User: One glutamate, on a helix of a thiamine-binding protein domain-containing protein from the Terrabacteria group, meets two loops of this antibody Fv at once. What surrounds it?

Target: MASTLISIQIIPKTKNGEDVIPYVDEAIKIIAESGVKYEVHPLETTMEGELEELFRIIARMNERMIAMGSKNVISQVKILFQPDGITMDDLTDKYK

Starting design: VH: EVQLVESGAEVKKPGSSVKVSCKASGYTFTSYVMHWVRQAPGQGLEWMGGIINQTGTTYYAQKFQGRVTITADESTSTAYMELSSLRSEDTAVYYCARFEYAIGDINDVWGQGTTVTVSS VL: QSALTQPASVSGSLGQSVTISCTGTSSDVGGSLFVSWYQQHPGKAPNLMIYESKRPSGVSNRFSGSKSGNTASLTISGLQAEDEADYYCSSDGGLFNIVFGGGTKLTVL

Reply: That is target Glu33, contacted by VH Val33, His35 and Tyr101, with each chain numbered sequentially. VH also reaches the target strand at Tyr38 to Val40, while VL faces target Lys29, Arg60 and Arg64. All structures and binding outcomes here are computed, not measured.

User: VH Ile103 rests against target Glu53, Arg56 and Ile57. What is your verdict on Ile103His?

Reply: Unfavourable; predicted binding falls sharply. The mutant has no reliable pose. A polar ring probably suits target Ile57 and its neighbours' carbon stems less well than isoleucine does.

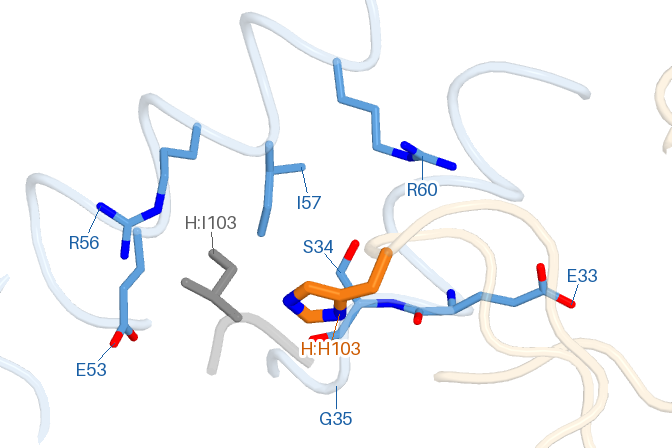
VH Ile103His overlaid on the earlier pose near target Glu53, Arg56 and Ile57, with the old side chain gray, the new one orange and target residues blue. Each close-up shows one of several predicted models, with close polar atoms joined by dashes; the text goes by what most predictions agree on, which may be fewer bonds.

User: VH Ile52 touches target Ile28, VH Gln54 hydrogen-bonds to the backbone of target Tyr38 and Val40, and VL Gly31 has no stable contact. How would you classify VH Ile52Leu and Gln54Asp with VL Gly31Met?

Reply: Strongly affinity-reducing, by prediction. No dependable pose emerges. Aspartate is shorter than glutamine and cannot donate side-chain hydrogen bonds, which may release the strand, but any of the swaps could be responsible.

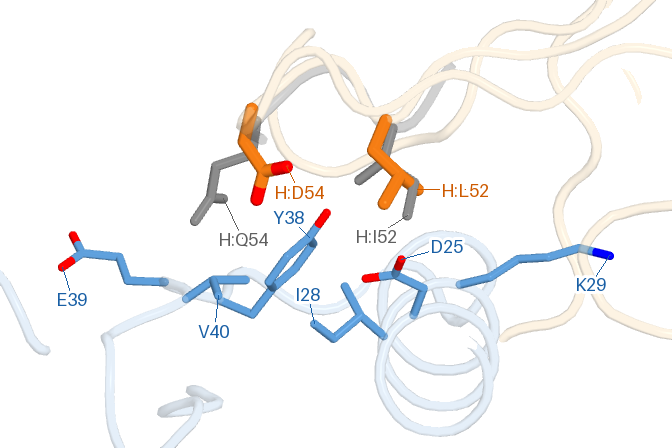
VH Gln54Asp and Ile52Leu overlaid near target Ile28, Tyr38 and Val40.

User: VH Ser31 only grazes target Ala32 and Val36 to Tyr38. Would Ser31Asn make a poorer binder?

Reply: No, a better one is predicted, and it becomes the running best. Asparagine settles against target Val36 and Lys37, probably because it reaches further toward that loop.

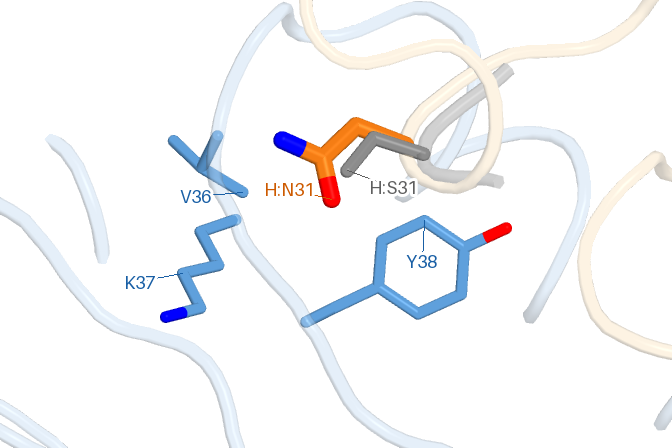
VH Ser31Asn beside target Val36, Lys37 and Tyr38.

User: VL Asp92 forms salt bridges with target Lys29 and Arg64, but lies near target Glu26 and Glu33. Would Asp92Pro improve on the running best?

Reply: No, it is a large predicted setback, with no settled pose. Losing the salt bridges and constraining the backbone likely outweigh any relief from charge repulsion.

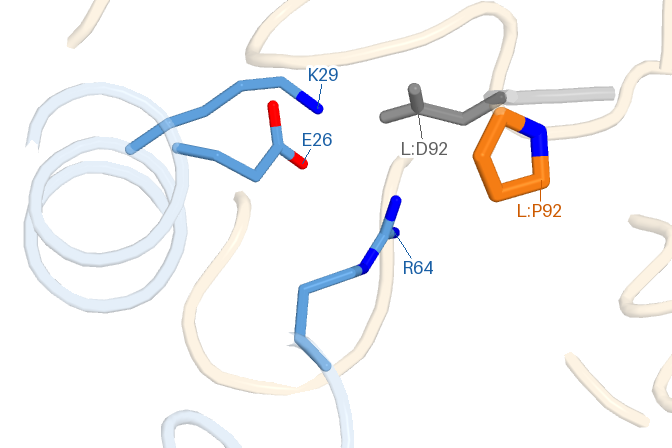
VL Asp92Pro overlaid near target Glu26, Lys29 and Arg64.

User: VH Tyr32 lies against target Gly35, and VL Phe34 against target Arg60 and Arg64. Is binding worse or better with VH Tyr32Asn, VL Phe34Tyr and, at that bridging aspartate, VL Asp92Trp?

Reply: Far worse in the prediction, and the Fv cannot be placed reliably. Losing the aspartate's charge again is a plausible cause, though this mutant does not isolate it.

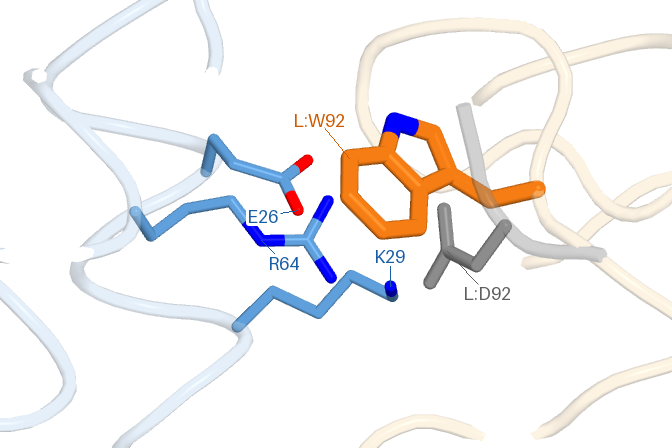
VL Asp92Trp overlaid near target Glu26, Lys29 and Arg64.

User: VH Glu100 touches target Gly35. What does Glu100Asn do to affinity?

Reply: It greatly reduces predicted affinity and leaves the pose uncertain. That modest contact does not explain so large a loss.

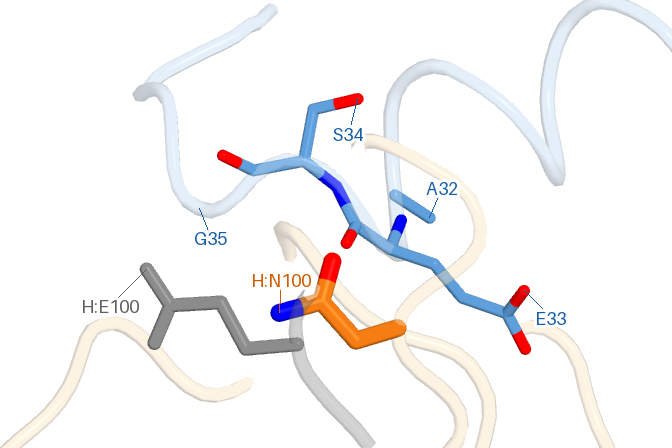
VH Glu100Asn overlaid near target Ser34 and Gly35.

User: VL Tyr51, in the framework, leans on target Arg60 and hydrogen-bonds to it. What verdict does Tyr51Gln get?

Reply: Neutral; computed binding is about flat, so the running best stands. Glutamine makes no lasting contact, but VH Tyr101 and Ile103 now engage target Arg60, perhaps compensating.

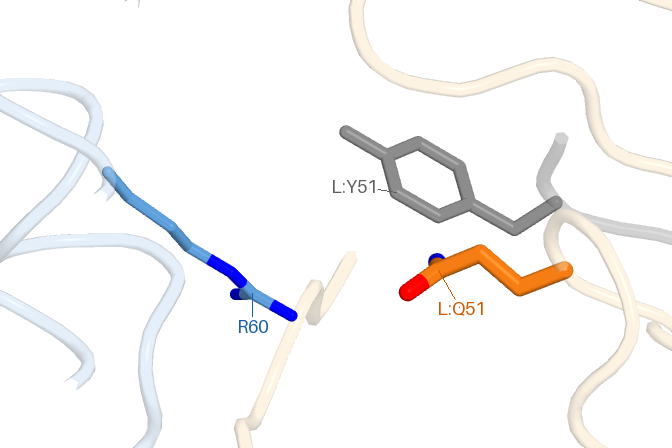
VL Tyr51Gln with target Arg60.

User: VH Asn31 touches target Val36 and Lys37, VH Gln54 holds the strand, and VH Glu100 meets target Gly35. Classify the mutant combining Asn31Asp, Gln54Met and Glu100Ser.

Reply: Predicted to be severely affinity-reducing, without a trustworthy pose. Methionine cannot reproduce glutamine's hydrogen bonds, but the other swaps may matter as much.

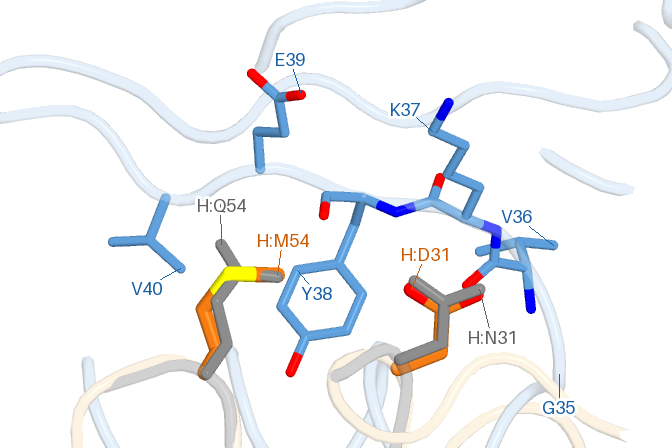
VH Gln54Met and Asn31Asp overlaid along target Gly35 to Val40.

User: VH Val33 touches target Glu33, VL Tyr51 meets target Arg60, and VL Leu95 nestles against target Pro22 and Met68. Suppose VH Val33Gly, VL Tyr51Ala and VL Leu95Trp are present. Is the binder poorer?

Reply: Yes, predicted to be much poorer, with its placement unresolved. Glycine and alanine may leave gaps while tryptophan crowds its site; their effects cannot be separated.

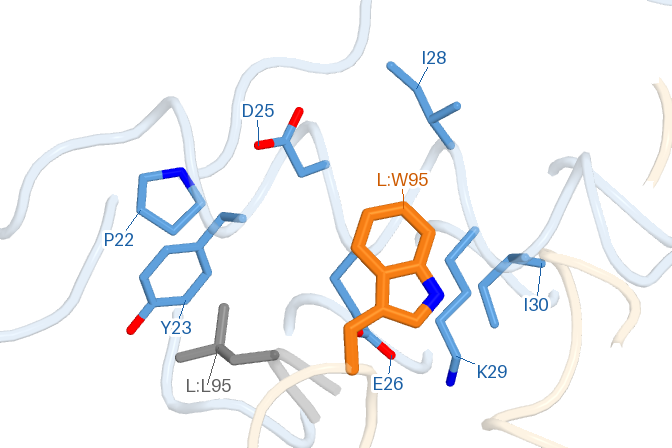
VL Leu95Trp overlaid near target Pro22, Tyr23 and Glu26.

User: With VH Val33 on target Glu33, VL Phe34 on target Arg60 and Arg64, and VL Tyr51 also on that Arg60, would Val33Tyr, Phe34Leu and Tyr51Phe together improve our hit?

Reply: Yes, a large predicted improvement, and all three enter the running best. VH Tyr33 lies against target Lys29 and Glu33, its backbone hydrogen-bonding to that of target Ala32. VH Tyr101 gains a hydrogen bond to target Glu33 and contact with Arg60. VL Leu34 has no regular contact, VL Phe51 only brushes target Arg60, and packing against target Lys37 and Arg56 is lost. Fuller coverage of the central helix may explain the gain, but the credit belongs to the set.

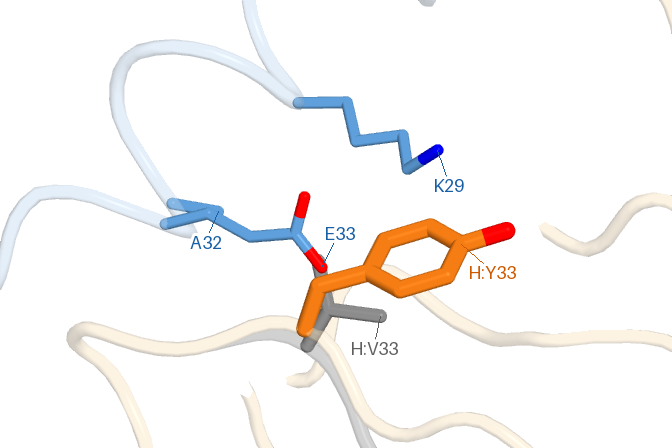
VH Val33Tyr with target Lys29, Ala32 and Glu33.

User: VH Asn31 now hydrogen-bonds to the backbone of target Gly35 and touches Val36. Is binding worse or better with Asn31Ser?

Reply: Much worse, as modelled, with no firm pose. Asparagine beats serine in both backgrounds, probably because its amide reaches the target loop.

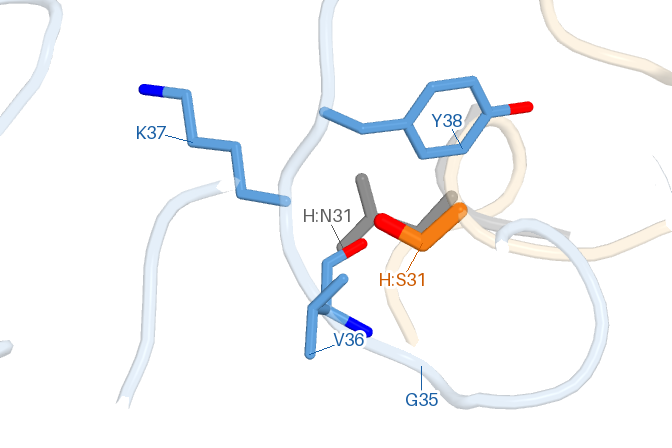
VH Asn31Ser overlaid near target Gly35 and Val36.

User: VL Phe51 just skims target Arg60. What does Phe51Tyr do to affinity?

Reply: It reduces computed affinity steeply, and the pose becomes doubtful. The contacts do not explain this. Tyrosine is accommodated in earlier designs, so its hydroxyl may be costly only alongside VH Tyr33 and VL Leu34.

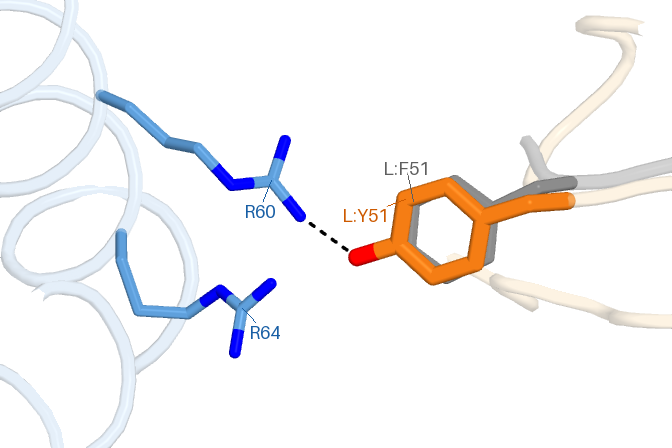
VL Phe51Tyr with target Arg60 and Arg64.

User: VL Leu33 has no persistent target contact. Your verdict on Leu33Asn?

Reply: Neutral; predicted binding hardly moves, and the swap is not kept. Asparagine also stays unengaged. Packing gained elsewhere on target Lys37, Arg56 and Arg64 may offset lost contacts with target Arg60, including its salt bridge to VL Glu52.

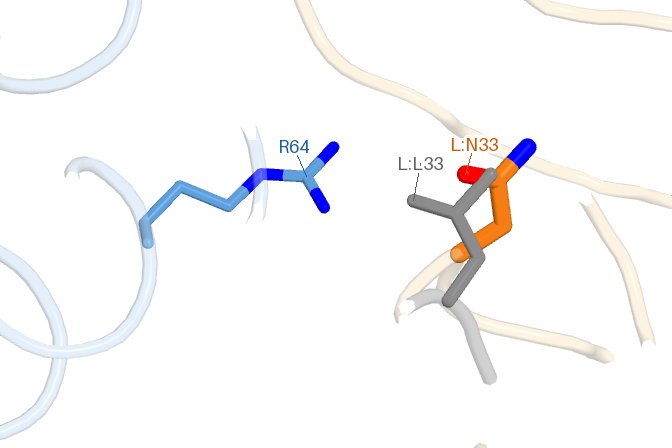
VL Leu33Asn with target Arg64.

User: VH Thr57 makes glancing contact with target Asp25. How does Thr57His classify?

Reply: Heavily affinity-reducing, in the prediction. Histidine presses against target Asp25, but the pose shifts: VH Tyr59 loses its hydrogen bond to that aspartate, and VH Glu100 leaves target Ser34. The larger ring seems to displace more useful contacts.

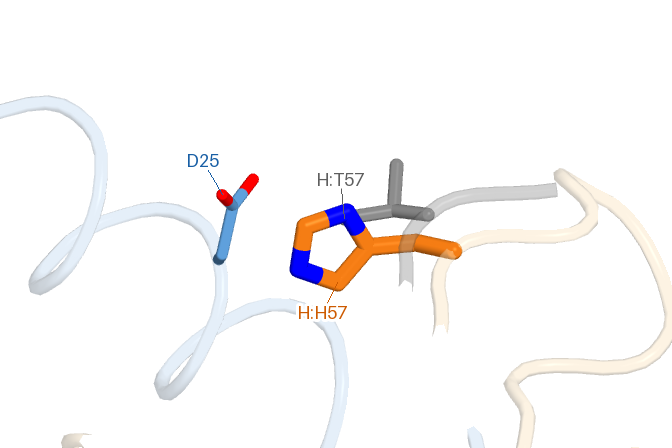
VH Thr57His with target Asp25.

User: VH Asn31 holds target Gly35 and Val36, VH Phe99 grazes target Glu33, and VH Tyr101 hydrogen-bonds to that glutamate and touches target Arg60. Would Asn31Ser, Phe99Arg and Tyr101Phe make a poorer binder?

Reply: Yes, a far poorer one is expected, with no convincing pose. Asn31Ser is already very damaging alone, so the cost of adding arginine or removing the hydroxyl remains unknown.

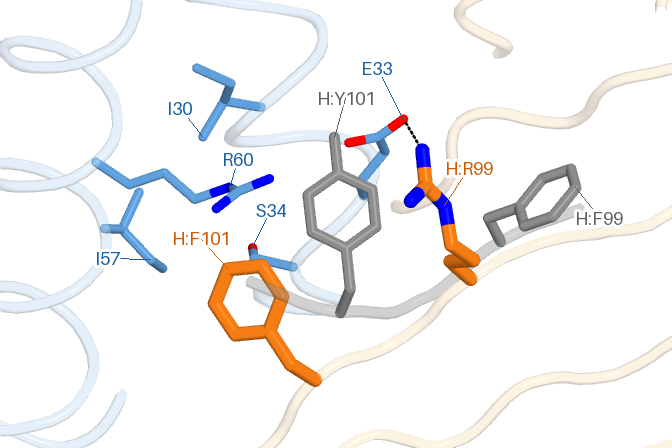
VH Tyr101Phe and Phe99Arg near target Glu33, Ser34 and Arg60.

User: Which design comes out best overall?

Reply: The one carrying VH Ser31Asn and Val33Tyr with VL Phe34Leu and Tyr51Phe. It is predicted to bind far better than the start, with a confidently modelled interface.

Final design: VH: EVQLVESGAEVKKPGSSVKVSCKASGYTFTNYYMHWVRQAPGQGLEWMGGIINQTGTTYYAQKFQGRVTITADESTSTAYMELSSLRSEDTAVYYCARFEYAIGDINDVWGQGTTVTVSS VL: QSALTQPASVSGSLGQSVTISCTGTSSDVGGSLLVSWYQQHPGKAPNLMIFESKRPSGVSNRFSGSKSGNTASLTISGLQAEDEADYYCSSDGGLFNIVFGGGTKLTVL

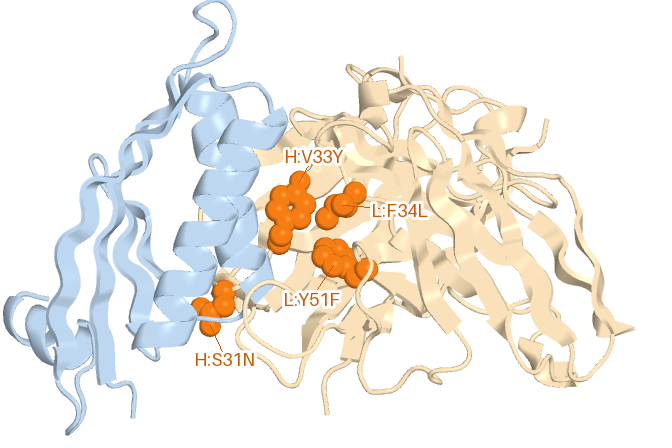
The final complex, with the target pale blue, the binder pale orange and side chains that differ from the start as orange spheres.

User: What does this target want from a binder?

Reply: The predictions favour surrounding target Glu33 with aromatic packing and hydrogen bonds, from VH Tyr33, His35, Tyr101 and the Ala102 backbone. They favour an amide at VH Asn31 for the adjoining loop, aliphatic bulk at VH Ile103 against target Ile57, glutamate at VH position 100, and an acid at VL Asp92 for target Lys29 and Arg64. In the final background, VL position 51 prefers phenylalanine to tyrosine.

Other modelled contacts are untested individually: VH Gln54 on the strand backbone, VH Ile52 on target Ile28, VH Tyr59 on target Asp25, VL Glu52 on target Arg60, and VL Leu95 on target Pro22, Tyr23 and Met68.

The predictions argue against histidine at VH positions 57 and 103, shortening VH Asn31 or Glu100, and giving up VL Asp92.